Client: What are we starting from, and how does it sit?

The target, a DUF433 domain-containing protein from Planctomycetota: MTAAIIDRGRGPEIAGTRITVFDVLDYVQAGWDDKGIAVVLSLGTDQVRAAREYIENHPAEIQAGFQRIKERIGRGNPPEVQAKLAAARAKLRARLERARQNGGQGNGNAEHPG

The starting 94-residue minibinder: SKKEIKKLILANKILRQALDELEDDDDEYFDGYASVGDGFLEVNIKAYKGDDADEKLKDFVKKLNKNKKIVAEVEKLSDDYFNLLVDVDEDLLQ

Predicted complex (target, then binder):
């Protein structure tokens, strides 16, 4: 199958998927190779290459769009949201830690010394 | 570290699967971001438009929890913001 980049309103994405070139760019910037990106995103290597070529051929568009996506999903969340996230995480972590102690999850030294 | 990278790979797989469950193609619009914090896999999803995201994410988390090496929960933090917190057995990172 030949990989194509199309835009259905979420910006440039890989045809036949819901994966945008911005999703690929996130991993490229983290230093991952094409095989790793393909595995993580469930893509073929031709699809990863198509996304990379699009990024390389449209650098200003991609940088502007990538910045807007980061701002939109609240990576700099307002203090009220940050406080709610911290409280929710603490509550959830306490529940998970209790479940792990009761179920023997984690690195049980007596069972699996490593 | 290598273990942190493997956790991030898995967190992004979970994010992609969750978004696939949520986006039906209409006016539904979601953004998401995966990260690793304090040893947990985190998946943050913002729903700009979409009905029943709460139910869909609860169903998705039930699917994740069928794997005995995964403990996952979802919490609605605001009208349009969801946090999935996932803990995985180290066997899934090997």
């Amino acid at each position: 199958m030949t990989a194509a980049i199309i835009d259905r309103g979420r910006g440039p994405e890989i045809a036949g998927t819901r994966i945008t070139v911005f999703d690929v760019l996130d991993y490229v910037q983290a230093g991952w190779d094409d095989k790793g990106i393909a595995v993580v995103l469930s893509l073929g290597t031709d699809q990863v290459r198509a996304a990379r070529e699009y990024i390389e051929n449209h650098p200003a568009e991609i940088q502007a769009g990538f910045q807007r996506i980061k701002e939109r999903i609240g990576r700099g969340n307002p203090p009220e949201v940050q406080a709610k996230l911290a409280a929710a995480r603490a509550k959830l972590r306490a529940r998970l830690e209790r479940a792990r102690q009761n179920g023997g999850q984690g690195n049980g030294n007596a069972e699996h010394p490593g | 570290s290598k273990k942190e990278i493997k956790k991030l790979i898995l967190a992004n797989k979970i994010l992609r699967q969750a978004l696939d469950e949520l986006e039906d193609d209409d006016d539904e619009y979601f953004d998401g971001y995966a990260s690793v914090g304090d040893g947990f896999l985190e998946v943050n999803i913002k729903a700009y438009k979409g009905d029943d995201a709460d139910e869909k994410l609860k169903d998705f988390v039930k699917k994740l929890n069928k794997n005995k090496k995964i403990v996952a929960e979802v919490e609605k933090l605001s009208d349009d913001y969801f946090n999935l917190l996932v803990d995985v057995d180290e066997d899934l990172l090997q």

Consultant: The binder's first helix lies against the target's Ile19, Tyr27, Trp32 and Val40, while its strands cover a helical stretch from target Arg72 to Arg100. All structures and outcomes here are computed, not measured. Each trial mutates the binder's best design so far, the parent.

Client: Binder Tyr33 rests on target Ile73 and Arg75, and Lys46 grazes Arg72. Is a gain, a loss or no change predicted from Y33K/K46Y?

Consultant: A gain, so this becomes the parent. Lys33 forms a salt bridge with target Asp26, and Tyr46 takes over the packing on Ile73. Either could help, and the pose also shifts.

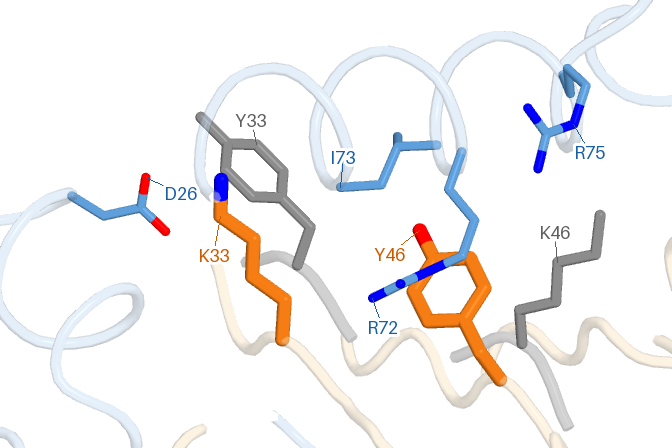
Y33K/K46Y, with old side chains gray, new ones orange, and target Asp26, Arg72, Ile73 and Arg75 blue. In every panel, a dashed line is a polar contact in that particular model; the description keeps to bonds found in a majority of the models.

Client: Binder Leu85 lies against target Arg89 and Leu92. Is complex formation predicted to be favoured or disfavoured by L85A?

Consultant: Neither, so the parent stays. Alanine hardly reaches Leu92, which suggests the leucine's bulk is dispensable here.

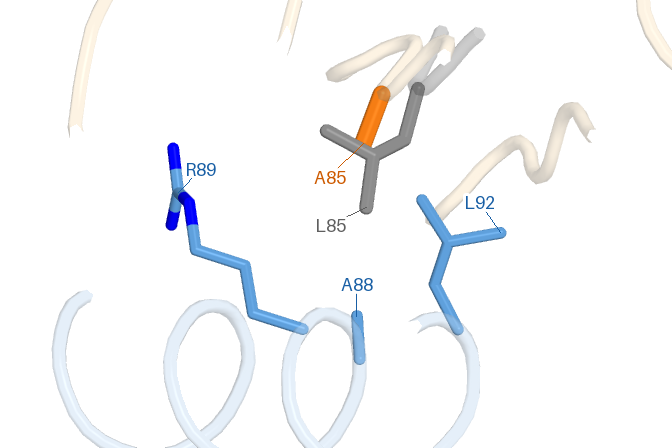
L85A beside target Ala88, Arg89 and Leu92.

Client: Binder Lys69, in a loop, has no lasting target contact. How is K69Y expected to fare against the parent?

Consultant: About equally, and it is dropped. The pose shifts, but tyrosine finds no steady partner either.

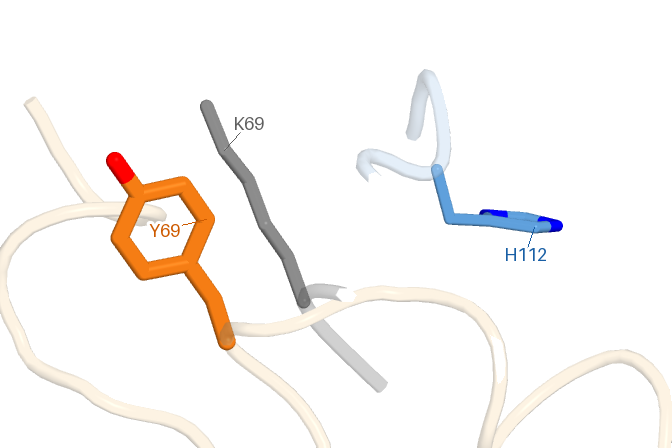
K69Y with target His112.

Client: Binder Ile5 makes no steady contact, and Glu42 pairs with target Arg89. What do the predictions give for I5M/E42I?

Consultant: No real change, so the parent stays. Met5 reaches target Trp32 and Val40, while Ile42 gives up the salt bridge. The effects may cancel, or both may be small.

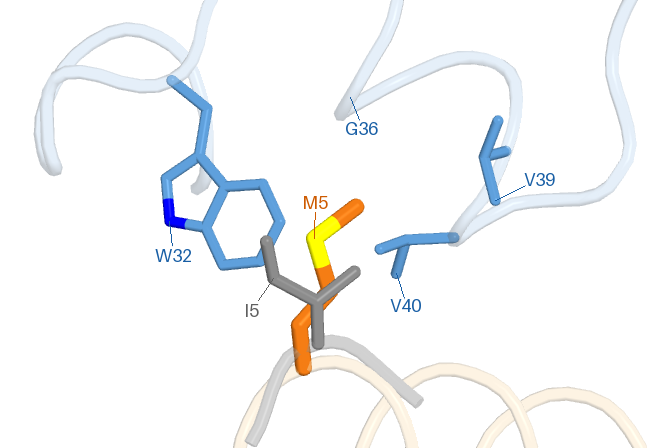
I5M near target Trp32, Val39 and Val40.

Client: Binder Arg16 now only brushes target Leu41. Does R16F favour or disfavour the modelled complex?

Consultant: It favours it, and is carried forward. Phe16 settles against target Arg18, Ile19 and Asp23, and binder Asn12 gains a hydrogen bond to the target's Val40 backbone. The ring probably buries surface that the flexible, charged arginine covers poorly.

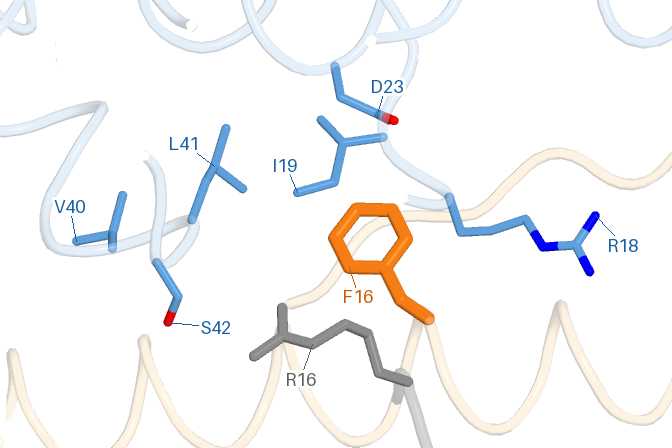
R16F among target Arg18, Ile19, Asp23 and Leu41.

Client: Binder Phe16 covers that patch, and Asp20 pairs with target Arg18. How does F16S/D20G compare in the predictions?

Consultant: It fares worse and is dropped. Both small residues scarcely reach Arg18, and binder Asn12 loses its bond to target Val40. Lost packing, the lost salt bridge or glycine loosening the helix could each contribute.

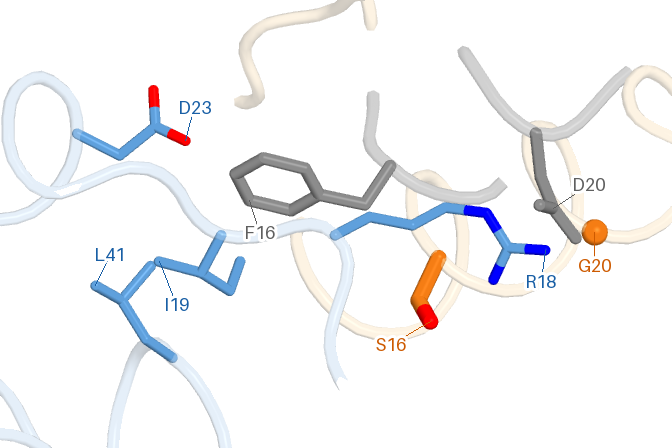
F16S/D20G beside target Arg18, Ile19, Asp23 and Leu41.

Client: Binder Leu77 touches target Val81 and Leu85, with a backbone hydrogen bond to Lys84. Is L77I a predicted gain, a loss or neither?

Consultant: Neither, so leucine stays. Isoleucine loses the hydrogen bond but covers the same hydrophobic residues, which apparently accept either shape.

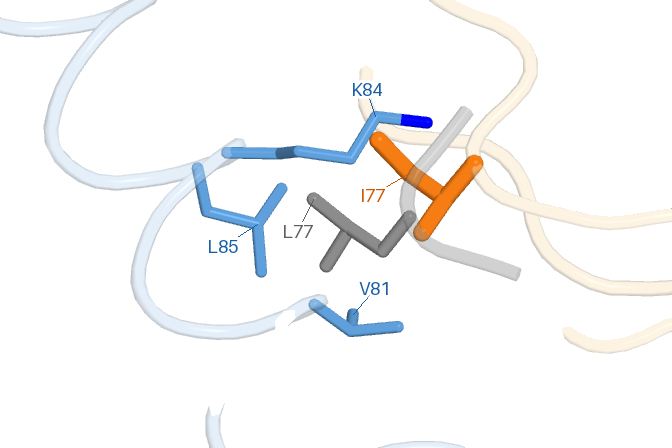
L77I against target Val81, Lys84 and Leu85.

Client: Binder Val71 sits on target Leu96. Is association expected to be helped or hindered by V71M?

Consultant: It is essentially unaffected, and valine stays. Methionine meets the same leucine, so its extra length seems to add nothing.

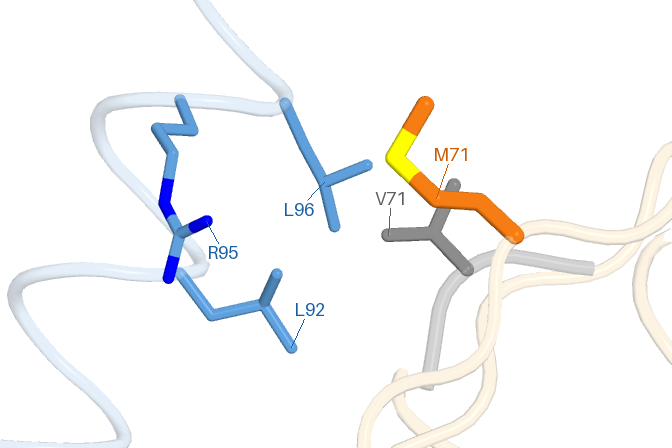
V71M near target Leu92, Arg95 and Leu96.

Client: Binder Phe16 lies on target Arg18, Ile19 and Asp23, and Tyr46 now rests on Arg72. How is F16Y/Y46E predicted to fare?

Consultant: Worse, so the parent stays. Tyr16 hydrogen-bonds to target Asp23 and Glu46 pairs with Arg72, while binder Asp38 loses its salt bridge to target Arg93. This trial alone cannot say which mutation is responsible.

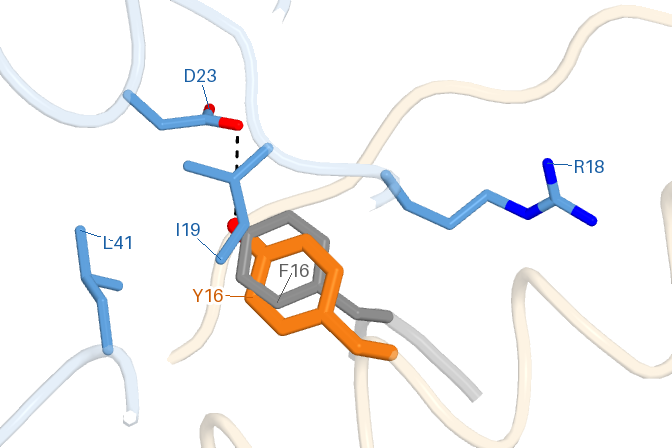
F16Y beside target Arg18, Ile19, Asp23 and Leu41.

Client: What is the computed effect of Y46E alone, replacing that ring on target Arg72?

Consultant: A loss, so tyrosine stays. Glu46 again makes the salt bridge, but binder Asn12, Phe16 and Leu77 lose contacts. A broad ring may seat the binder better than a charge pair exposed to water. This could also account for the previous loss, leaving F16Y unresolved.

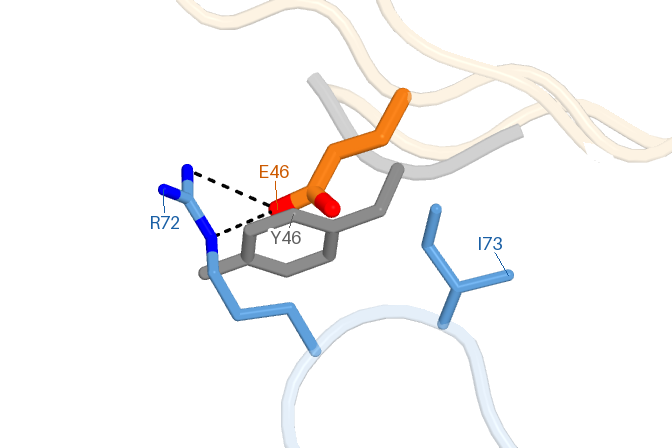
Y46E beside target Arg72 and Ile73.

Client: Binder Leu8 nestles against target Tyr27, Trp32 and Val40. Is the modelled complex favoured or disfavoured by L8M?

Consultant: Disfavoured, and leucine stays. Methionine keeps the same partners, but binder Asn12 loses its hold on target Val40 and Leu41, and binder Phe16 leaves target Arg18. Leucine's branched shape may position the helix more precisely.

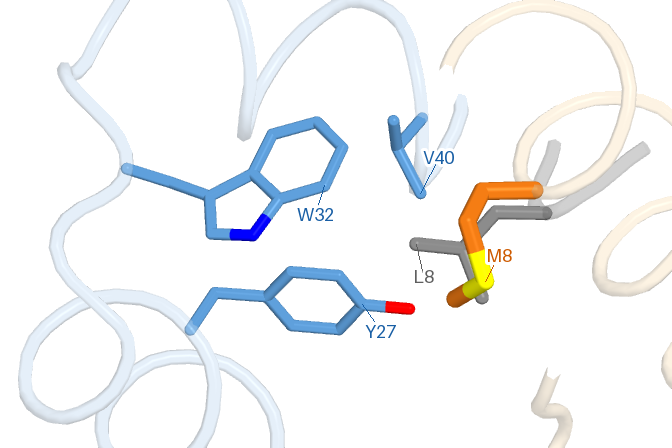
L8M against target Tyr27, Trp32 and Val40.

Client: Binder Phe16 covers target Arg18, Ile19 and Asp23, while binder Leu85 meets target Ala88, Arg89 and Leu92. How should F16R/L85F fare, by prediction?

Consultant: Worse, so it is dropped. Phe85 adds contact with the target's own Leu85, but Arg16 only skims target Ser42, and binder Asn12 again loses its contacts. Undoing the earlier R16F gain is the likely cause, though L85F is not tested alone.

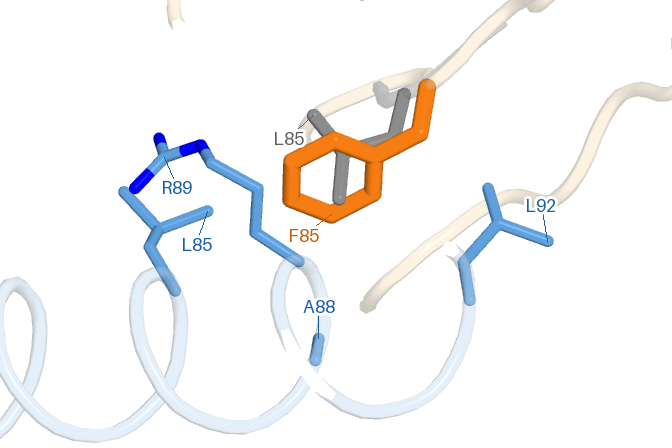
L85F among target Leu85, Ala88, Arg89 and Leu92.

Client: Binder Ile9 touches target Val39 and Val40, and Tyr29 leans on Arg10. Is a gain, a loss or no change expected from I9K/Y29E?

Consultant: A gain, giving a new parent. Lys9 keeps both valine contacts, presumably through its hydrocarbon stem, and Glu29 forms a salt bridge with target Arg72. That pairing is a plausible reason, but neither mutation is isolated.

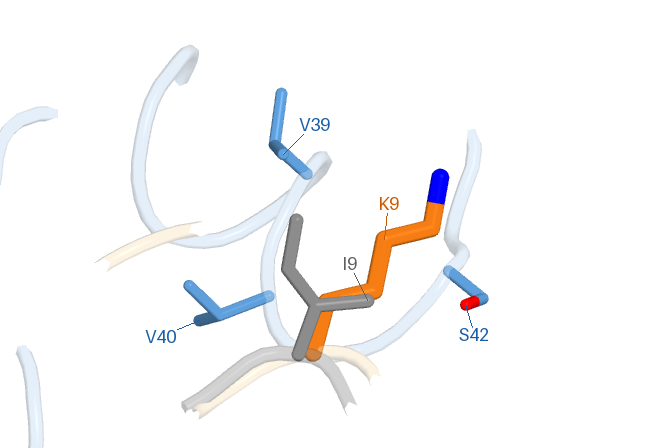
I9K beside target Val39, Val40 and Ser42.

Client: Binder Asp20 pairs with target Arg18, and Glu23 with both Arg10 and Arg18. Is D20E/E23W predicted to favour or disfavour the complex?

Consultant: Neither, and the parent stays. Glu20 preserves its salt bridge, while Trp23 makes only glancing contact with the arginines. One acid may be enough here.

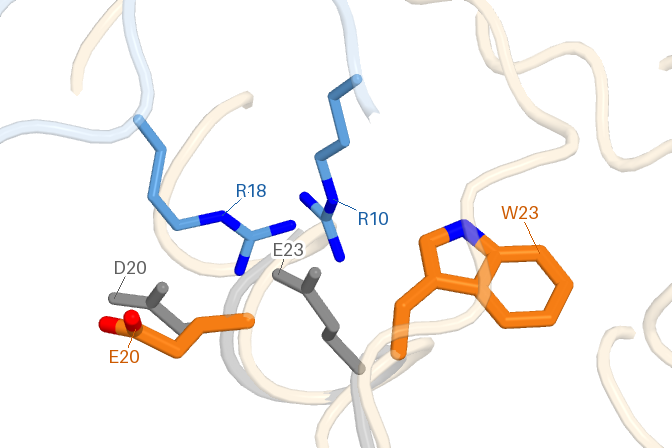
D20E/E23W beside target Arg10 and Arg18.

Client: Binder Asp31 pairs with target Arg72 and touches Ile73, while Gly37 has no steady contact. How does D31L/G37Y compare in the predictions?

Consultant: It fares better and becomes the parent. Leu31 lies across target Ile69, Arg72 and Ile73, Tyr37 rests on Arg89, and binder Asp38 pairs with target Arg93. Added nonpolar burial probably outweighs the lost salt bridge, especially with binder Glu29 available for Arg72, but the credit cannot be divided between the mutations.

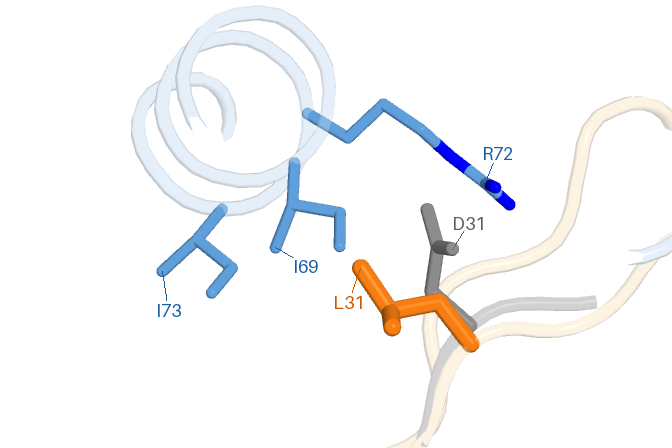
D31L against target Ile69, Arg72 and Ile73.

Client: Binder Phe40 covers target Leu92, Arg93 and Leu96. What change is computed for F40M?

Consultant: Essentially none, so phenylalanine stays. Methionine lets go of Arg93 but retains both leucines, suggesting that hydrophobic cover matters more than a ring.

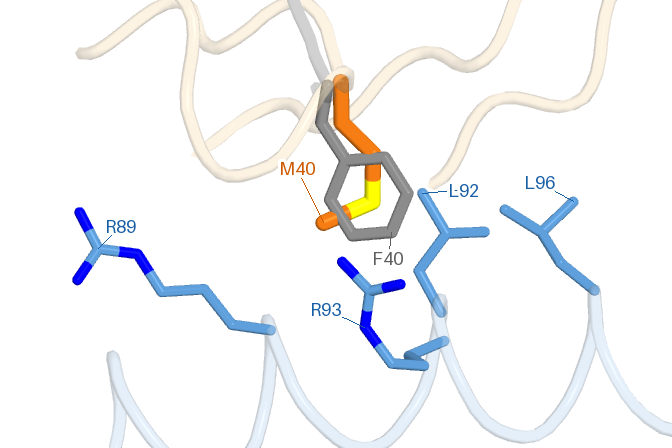
F40M near target Arg89, Leu92, Arg93 and Leu96.

Client: Binder Tyr48 rests on target Arg72, and Asp87 touches Leu96. Is the modelled complex favoured or disfavoured by Y48E/D87L?

Consultant: Disfavoured, so it is dropped. Glu48 pairs with Arg72, and Leu87 spreads over target Leu92, Arg93 and Leu96. Elsewhere, the salt bridges to target Arg10 and Arg18 pass from binder Glu23 to Asp24. Trading a ring for an acid at Arg72 echoes Y46E, but the contacts do not settle the cause.

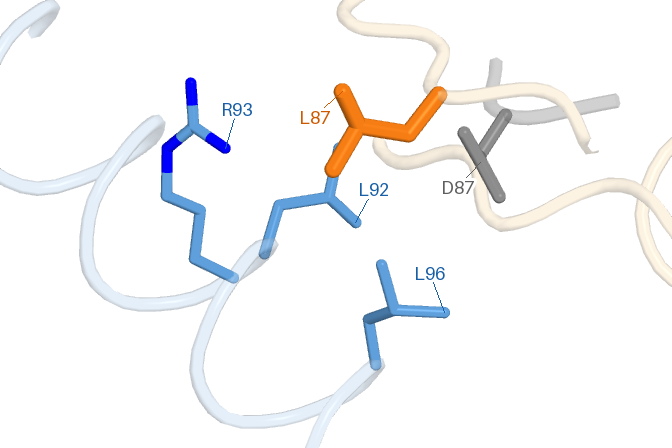
D87L beside target Leu92, Arg93 and Leu96.

Client: Which design comes out best overall?

Consultant: The one carrying I9K/R16F/Y29E/D31L/Y33K/G37Y/K46Y. It is predicted to bind far better than the start, and its interface is modelled with confidence.

Its sequence: SKKEIKKLKLANKILFQALDELEDDDDEEFLGKASVYDGFLEVNIYAYKGDDADEKLKDFVKKLNKNKKIVAEVEKLSDDYFNLLVDVDEDLLQ

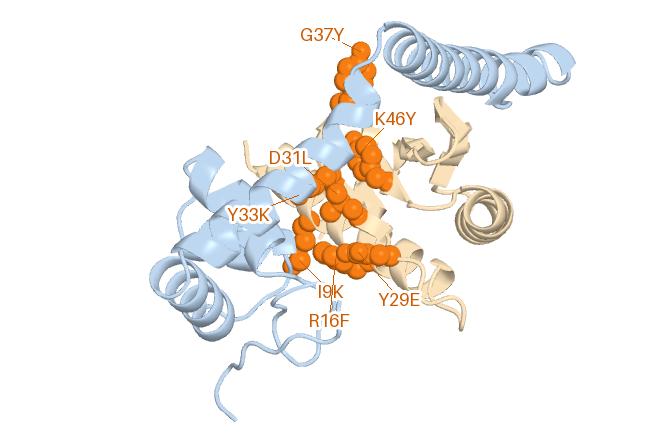
The final complex, with the target pale blue, the binder pale orange and side chains that differ from the start as orange spheres.

Client: What does this target want from a binder?

Consultant: On the binder's first helix, the predictions favour Leu8 against target Tyr27, Trp32 and Val40, and Phe16 over target Arg18, Ile19 and Leu41. Those two preferences have direct support from single mutations. Between them, binder Asn12 bonds to the target's Val40 backbone, a contact that disappears in several losing variants.

Around target Ile69, Arg72 and Ile73, they favour the binder's nonpolar Leu31 and aromatic Tyr46, flanked by Glu29 and Tyr48, with Lys33 reaching target Asp26. Most of that evidence comes from paired mutations. Further along, binder Tyr37 covers target Arg89, and hydrophobic residues at binder positions 40, 71, 77 and 85 meet the target's leucines, with some freedom in size and shape. Binder acids such as Asp20, Asp38, Glu42 and Glu73 complement the surrounding arginines.

The predictions argue against methionine at binder position 8, arginine at 16, shrinking 16 and 20 together, and glutamate at 46. Although this target is rich in arginine, a new salt bridge does not necessarily repay the packing it replaces.